# Nanobody variants against a DUF559 domain-containing protein

The target is a DUF559 domain-containing protein from Sphingomonadales.

Target sequence: MPRDLSKARELRDNLSLPEGLLWRLLKGSPDGVHFRSQHPIGDYVLDFYCAKAKVAFEIDGIAHDMGDRPERDAARDAWLKGLGIEVVRIPATDVLKSPEDVAESIVRYCKR

Starting nanobody, numbered sequentially along the chain: QVQLVESGGGLVQAGGSLRLSCAASRRLLVLLTIAWFRQAPGKEREFVAKISWGEGTTTYGDSVKGRFTISRDKGKNTVYLQMDSLKPEDTAVYYCAALYGRGSEVSASDVDYWGQGTQVTVSS

In silico complex, binder last:
Amino acid sequence: MPRDLSKARELRDNLSLPEGLLWRLLKGSPDGVHFRSQHPIGDYVLDFYCAKAKVAFEIDGIAHDMGDRPERDAARDAWLKGLGIEVVRIPATDVLKSPEDVAESIVRYCKR
Amino acid sequence: QVQLVESGGGLVQAGGSLRLSCAASRRLLVLLTIAWFRQAPGKEREFVAKISWGEGTTTYGDSVKGRFTISRDKGKNTVYLQMDSLKPEDTAVYYCAALYGRGSEVSASDVDYWGQGTQVTVSS
Repeated sequence: MPRDLSKARELRDNLSLPEGLLWRLLKGSPDGVHFRSQHPIGDYVLDFYCAKAKVAFEIDGIAHDMGDRPERDAARDAWLKGLGIEVVRIPATDVLKSPEDVAESIVRYCKR
Repeated sequence: QVQLVESGGGLVQAGGSLRLSCAASRRLLVLLTIAWFRQAPGKEREFVAKISWGEGTTTYGDSVKGRFTISRDKGKNTVYLQMDSLKPEDTAVYYCAALYGRGSEVSASDVDYWGQGTQVTVSS
């Protein structure tokens, strides 16, 4: 199989601890709000995406992305905003401290 | 639950300045919007300003644009309202408020958590 399939398999299999904790709470469509994990769009993959609200939630701090790519993040966010998609970055530490609080806030945010 | 405590109110002469603070009891999640409302005697609560906690995007009521500035300090878990060029009409109890929201419009009925308020009095 090509190297690209190996990368896709790696992406699917490599949920970080905060991503895994949060997905367990979101995958059941809490309060009727449906989420996708690892949602591909353009050249990007969104950590969690609510299509009805058009909001992506990105767990910040995974793979040492903190502070070293602000211009890349701004260009990506602008591109997604052109599609009508809002990007919200959530610190991994918030998820680790209380994934339940983060999940509830995400659901409330999407329902507004 | 989030508890919000306002401070910095007081008596000030017209044309003066005052800075209000709103401290949260716990670390605010990035999805919150923090707002200031005010209520003059005999009137309903009026939207003053809001800021998204995550992005820092600000919106102001028409009566305060150009005179008031809302800001936040994530490290101190605090939102500020800098009030310049104060007028007697600004006299009110000022309330800090928090809500989950993506909309541009904020009414008092959208608020999830209220502070207890701080009095601002602007004398002639």

All structures and binding outcomes described here come from computational prediction, and none has been measured.

## CDR1 and CDR3 along the target helix

We begin with L31F/Y100S. The binder's Leu31, in CDR1, sits among target Phe57, Val88, Ser105, Ile106 and Tyr109, a largely hydrophobic pocket between strands and a helix. Its Tyr100, in CDR3, lies against target Ser105 and Arg108 and makes a backbone hydrogen bond to Arg112. The variant is predicted to bind more weakly than the starting design, and it has no reliable placement on the target. Crowding the pocket or losing the tyrosine ring could each be responsible.

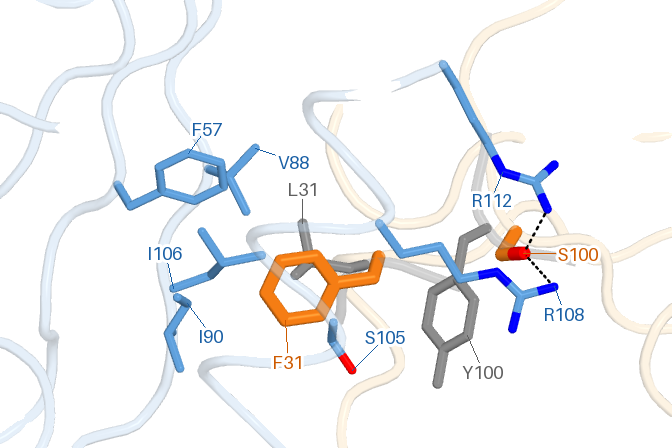
L31F/Y100S near target Phe57, Val88, Ile106 and Arg108, with old side chains in gray, new ones in orange and target residues in blue. Dashes in these pictures mark polar contacts in a single prediction; the text follows the consensus of the predictions, so the two can differ.

L28F, again on the starting design, replaces a CDR1 leucine that has no consistent contact with the target. The change is computed to be favorable, and this variant becomes the current lead. Phe28 makes no lasting contact either, so the interface does not explain the gain. An effect on the loop's shape is one possibility.

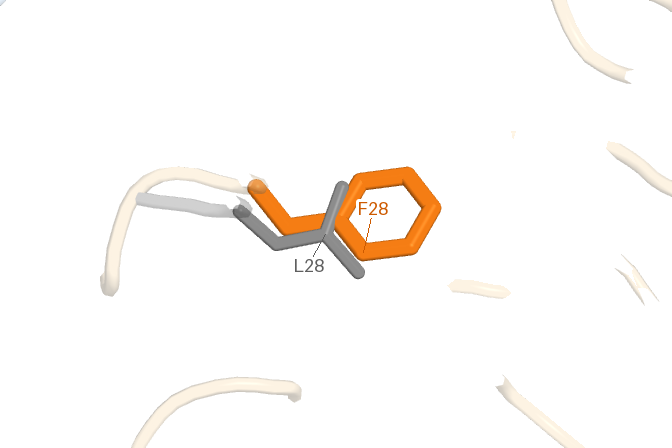
L28F, with no target residue close enough to be drawn.

L29G/Y100F/R102H alters both loops. In the current lead, binder Leu29 rests on target Asp101, and Tyr100 keeps its original contacts. Binder Arg102 hydrogen-bonds to the backbone of target Ala53, leans on Val55 and Tyr109, and forms a salt bridge with Glu86. Predicted binding is much weaker, and the nanobody docks differently. Gly29 has no regular partner, Phe100 moves to target Asp94, and His102 only grazes Asp101 and Glu104. Histidine lacks arginine's reach and dependable charge, which may matter, though the other changes could contribute as much.

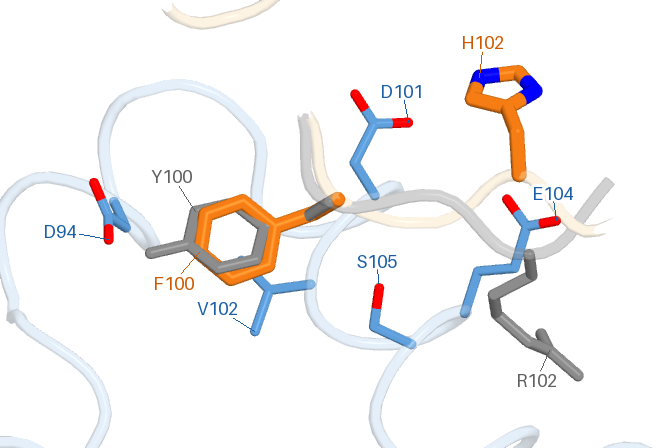
Y100F and R102H near target Asp94, Asp101 and Glu104, with the old binder superposed on the new pose.

L29P by itself puts proline in place of the leucine resting on target Asp101. This is predicted to be neutral, so the current lead stays. Pro29 just brushes target Ser105 and the pose shifts: binder Arg27 gains a salt bridge with target Asp101, Val30 meets Asp94 and Val102, and Tyr100 leaves Ser105. The gains and losses seem to cancel.

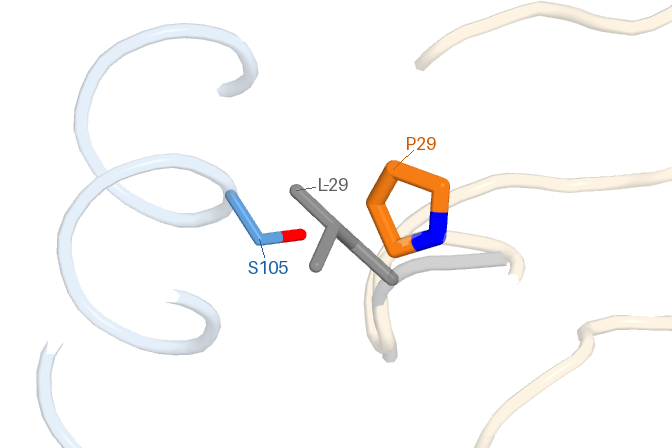
L29P beside target Ser105, with the old binder superposed on the new pose.

## CDR2 and the neighboring loops

L29P/L32I/G54N combines that proline with changes at binder Leu32 in CDR1 and Gly54 in CDR2, neither of which holds a contact with the target. The variant is predicted to bind more tightly, and all three changes pass into the current lead.

Asn54 hydrogen-bonds to the backbone of target Arg89 and lies against Pro91, a natural role for an amide beside a strand. Pro29 again skims Ser105, and Ile32 has no fixed partner. Binder Leu31 adds target Ile90 and a backbone hydrogen bond to Ser105, while Arg27 ends up near the like-charged target Lys97. Since L29P alone is neutral, the benefit probably needs one or both of the other changes. Asn54 is the visible candidate, but it is not tested alone.

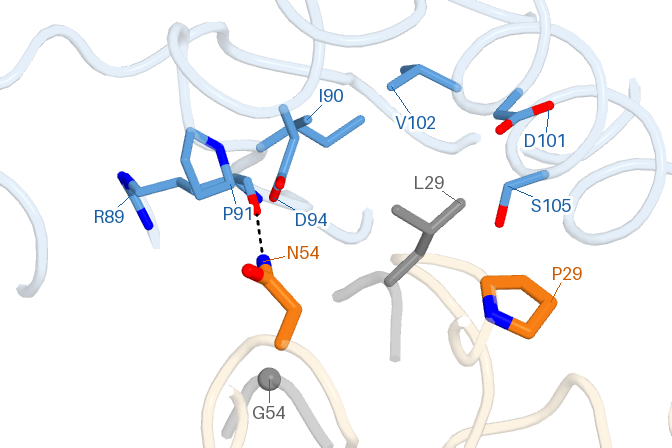
L29P and G54N with target Arg89, Pro91 and Ser105.

R26E/P29Y/V30W reworks CDR1, where Arg26 lightly touches target Asp101 and Glu104, Pro29 is at the edge of Ser105, and Val30 rests on Val102. The combination is computed to be strongly unfavorable, with no dependable docking arrangement. Glutamate would face acidic neighbors, and two large aromatics may not fit against the helix, but these effects cannot be separated.

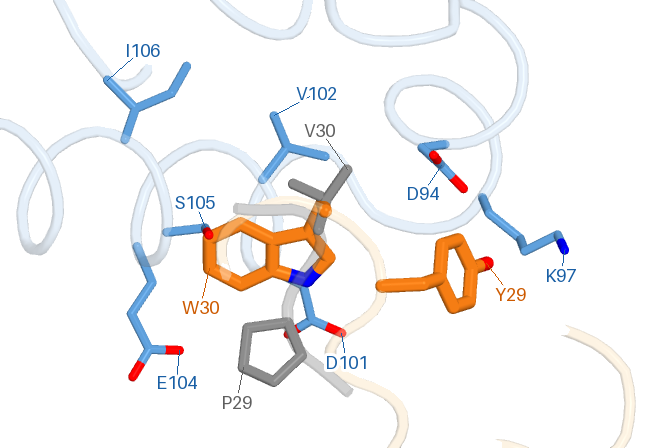
V30W and P29Y near target Asp94, Val102 and Ser105, with the variant superposed on the earlier design's pose.

L31Y/N54S/G101R reaches all three loops. Binder Leu31 fills the pocket, Asn54 bonds to the target Arg89 backbone, and Gly101 is in slight contact with target Tyr109 and Arg112. This variant is predicted to bind far more weakly, and its position on the target is uncertain. Tyrosine may overfill the pocket, serine may fall short of the strand, and the new arginine would bring positive charge toward target Arg112.

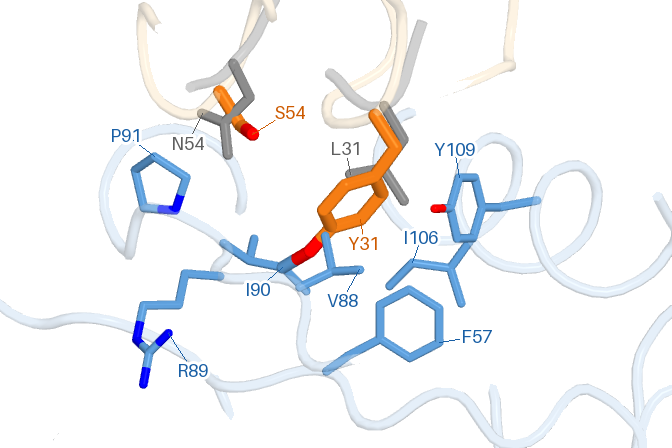
L31Y and N54S with target Phe57, Val88, Arg89, Pro91 and Tyr109.

## Binder positions 30 and 31

L31F now comes alone, replacing the leucine that contacts target Phe57, Val88, Ile90, Ser105, Ile106 and Tyr109. It is predicted to be strongly deleterious, and no trustworthy complex emerges. Hydrophobicity alone is apparently not enough here: a flat, rigid ring probably cannot fit where the smaller, branched leucine does.

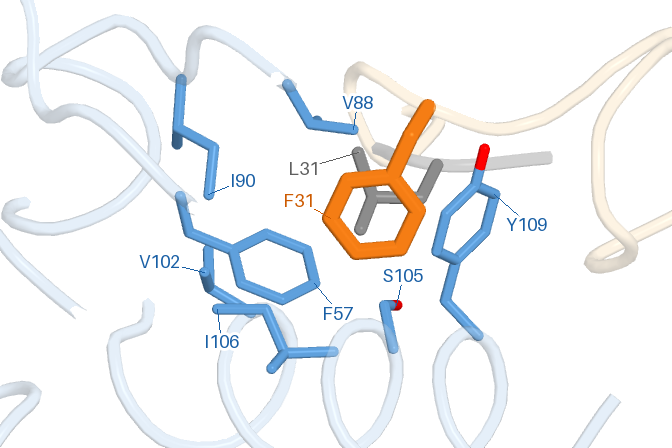
L31F among target Phe57, Val88, Ile90, Ile106 and Tyr109.

Next door, V30I adds a carbon to the binder valine that lies against target Val102. Predicted binding is essentially unchanged, and the current lead keeps valine. Ile30 retains Val102 and also reaches target Asp94. There seems to be room for the extra carbon, but an aliphatic contact with an acidic residue may be worth little.

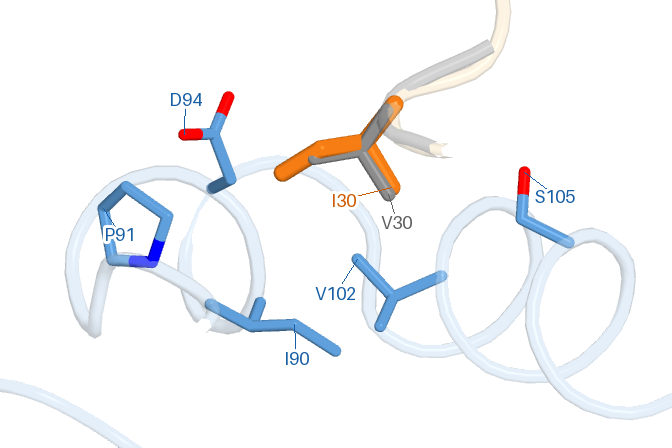
V30I beside target Asp94 and Val102.

L31S puts a small polar side chain where binder Leu31 spans the pocket from target Phe57 to Tyr109. The computed effect is highly unfavorable, and the nanobody finds no well-defined pose. Serine would leave most of the pocket empty and offer a hydroxyl to mainly nonpolar walls.

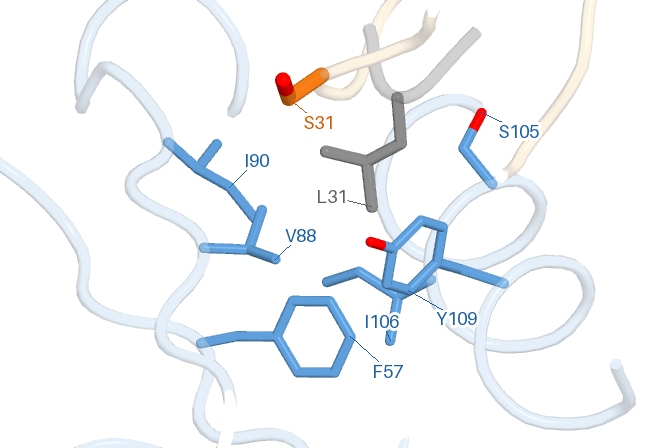
L31S among target Phe57, Val88, Ile90, Ile106 and Tyr109.

L31D swaps the same pocket leucine for a side chain of similar branching that carries a negative charge. Binding is predicted to be much weaker. Asp31 keeps only a glancing contact with target Tyr109, and the pose shifts. Binder Arg26 settles on target Asp101, Arg27 leaves Lys97 to pair with Asp94, and Val30 reaches Val88, but Asn54 loses its bond to Arg89. Burying a carboxylate is costly, and the new peripheral contacts apparently cannot make up for the vacated pocket. Taken together, these single changes suggest a site that needs both leucine's shape and its nonpolar character.

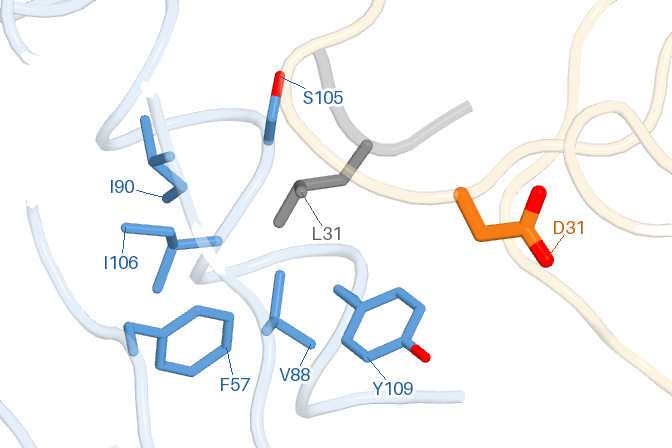
L31D with target Phe57, Val88, Ile106 and Tyr109.

## The rim of the interface

P29M/N54W/Y100D changes the binder proline near target Ser105, the asparagine against Arg89 and Pro91, and the tyrosine now lying on Arg108 and Tyr109. The set is predicted to be severely deleterious, leaving the binding mode unresolved. Tryptophan may be too bulky beside the strand, and aspartate gives up the ring surface of Tyr100, but no single change can be blamed.

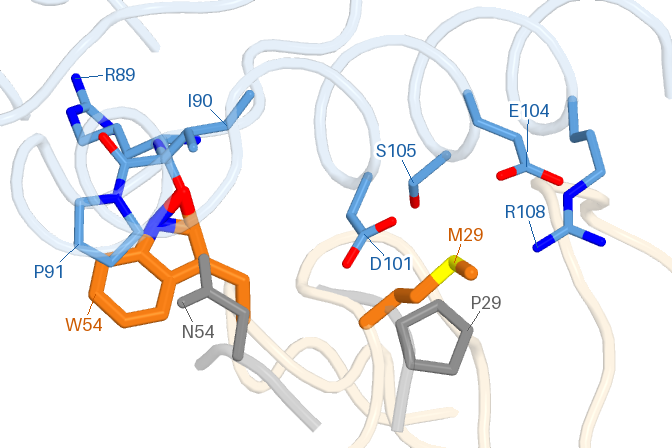
N54W and P29M near target Arg89, Pro91, Asp101 and Ser105.

In P29S/N54G/E105R, binder Pro29 starts at the fringe of target Ser105, Asn54 has its bond to the Arg89 backbone, and binder Glu105 in CDR3 has no regular partner. The variant is predicted to bind much more weakly. None of the new residues holds a contact, and Leu31 loses target Phe57, Ile90 and its hydrogen bond to Ser105. These are partly the contacts that arrived with Pro29 and Asn54, which suggests that the surrounding loops help seat the leucine, although Arg105 may also play a part.

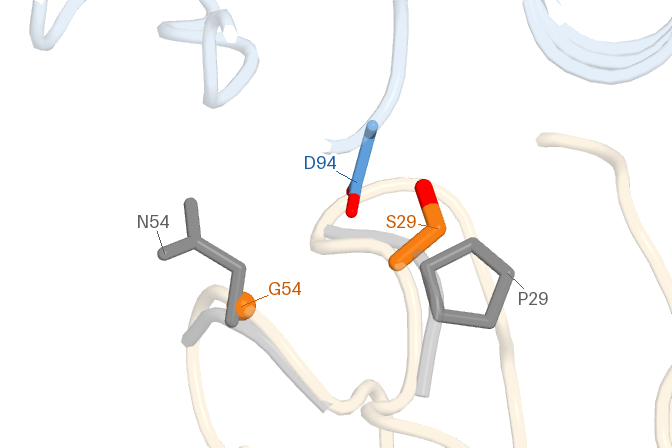
N54G and P29S with target Asp94, the old binder superposed on the new pose.

## Charged residues and the loops around them

D112E lengthens the CDR3 aspartate that forms a salt bridge with target Arg108. The change is predicted to be beneficial and joins the current lead. Glu112 keeps the bridge, binder Tyr100 gains a hydrogen bond to target Ser105, and binder Asp110 gains a salt bridge with target Arg112, while binder Tyr113 loses its hydrogen bond to Arg108. The longer side chain plausibly lets CDR3 sit better along the helix without giving up the charge pair.

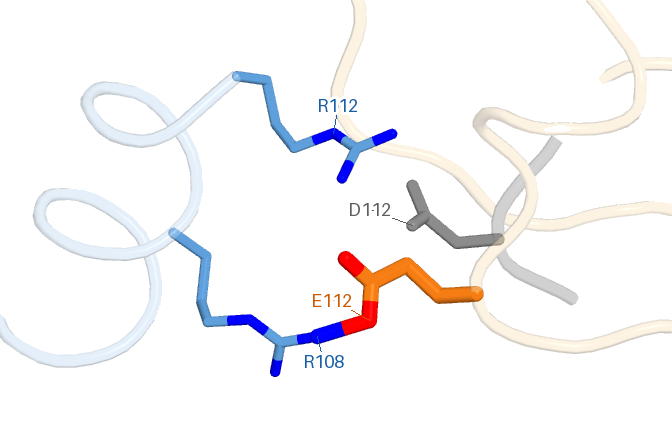
D112E with target Arg108 and Arg112.

P29W/L31I places tryptophan where binder Pro29 skims target Ser105 and exchanges the pocket leucine for its isomer. The pair is computed to be very unfavorable, and no credible pose is found. Isoleucine branches closer to the backbone and might fill the pocket poorly, but the bulky tryptophan could equally be the cause.

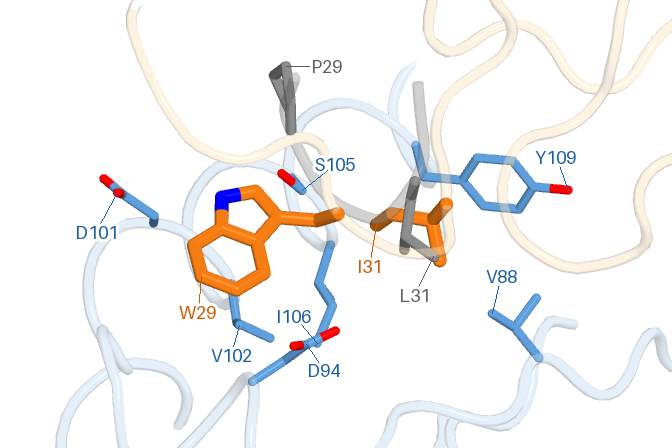
L31I and P29W near target Val88, Asp101, Ser105, Ile106 and Tyr109.

E55V removes a CDR2 glutamate that makes only marginal contact with target Arg89. This variant is predicted to bind more weakly. The new valine has no stable contact, and binder Tyr100 loses its hydrogen bond to target Ser105. Glutamate may supply a loose attraction to Arg89, though the contacts do not explain the effect on distant Tyr100.

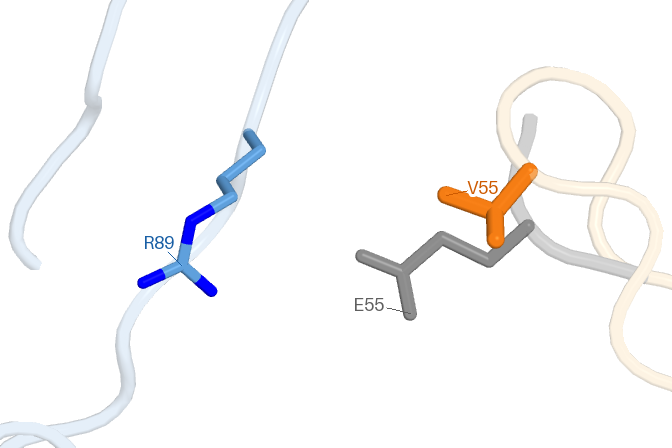
E55V beside target Arg89.

G101D/E105K changes two CDR3 residues: Gly101, which grazes target Tyr109, and Glu105, which has no persistent contact. Tighter binding is predicted, and both changes enter the current lead. Binder Asp101 still only grazes Tyr109, Lys105 has no steady partner, and binder Asp110 loses a backbone hydrogen bond to target Arg112. The contacts do not account for the gain, which might come from loop conformation or longer-range electrostatics.

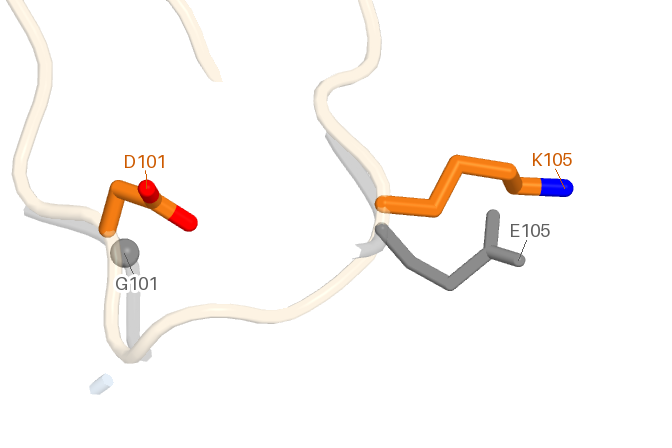
G101D/E105K, with no target residue close enough to be drawn.

R26F/N54E/E112Q replaces three polar binder residues. Arg26 now forms a salt bridge with target Asp101, Asn54 bonds to the Arg89 backbone, and Glu112 pairs with Arg108. The variant is computed to be strongly unfavorable, and the pose shifts. Phe26 holds no contact, Glu54 lies near the like-charged target Glu86, and Gln112 moves over to hydrogen-bond with target Asp94 and Lys97. Binder Arg102 also loses its bridge to Glu86 and its contact with target Arg112. Lost charge pairs and added repulsion probably act together.

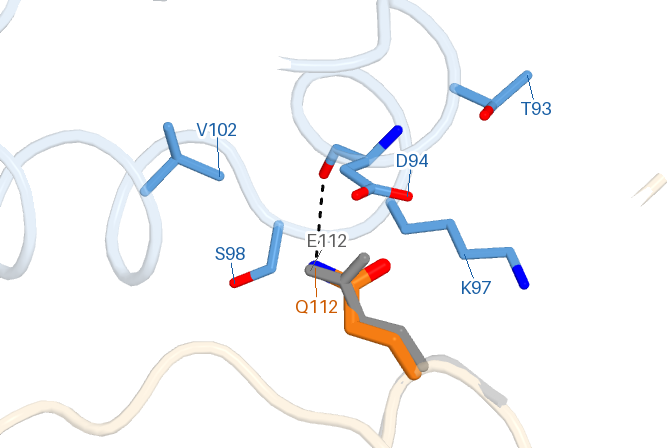
E112Q near target Asp94 and Lys97, with the old binder superposed on the new pose.

## What this target wants from a binder

The best design overall carries L28F/L29P/L32I/G54N/G101D/E105K/D112E. It is predicted to bind far more tightly than the starting nanobody, with a confidently modelled interface.

Final sequence: QVQLVESGGGLVQAGGSLRLSCAASRRFPVLITIAWFRQAPGKEREFVAKISWNEGTTTYGDSVKGRFTISRDKGKNTVYLQMDSLKPEDTAVYYCAALYDRGSKVSASDVEYWGQGTQVTVSS

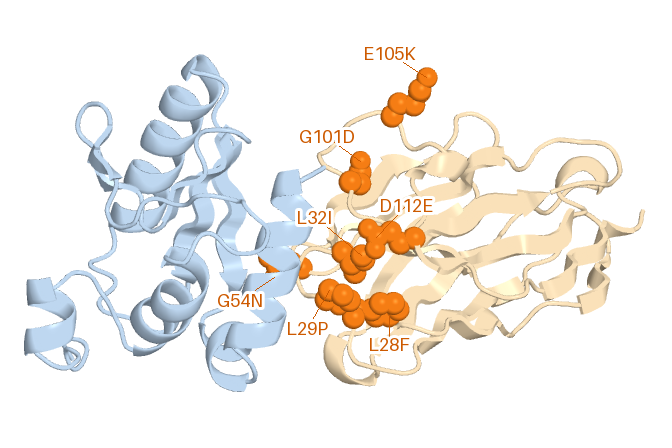
The whole final complex, with the target in pale blue, the binder in pale orange and side chains that differ from the start as orange spheres.

The predictions favor leucine at binder position 31, in the pocket formed by target Phe57, Val88, Ile90, Ser105, Ile106 and Tyr109. Phenylalanine, serine and aspartate each carry a large predicted cost on their own. Beside it, position 30 accepts valine or isoleucine against target Val102.

Around that core, the favored design matches the target's polar groups. Binder Arg26 pairs with target Asp101, Arg102 with Glu86 and the Ala53 backbone, and Glu112 with Arg108, where glutamate is preferred to aspartate. Binder Asn54 bonds to the target Arg89 backbone, Tyr100 lies along the helix and bonds to Ser105, and Glu55 is preferred to valine near Arg89. Support for positions 26, 54, 100 and 102 comes from contacts and combined changes, so their individual requirements are less certain.

The predictions argue against disturbing Leu31 and, more tentatively, against crowding positions 29 and 30 with large aromatics, breaking the salt bridges, or turning acids toward target Glu86 and Asp101. They also favor exploring loop residues with little direct contact, as with Phe28 and the Asp101/Lys105 pair in the binder, even where the structure offers no clear reason for the gain.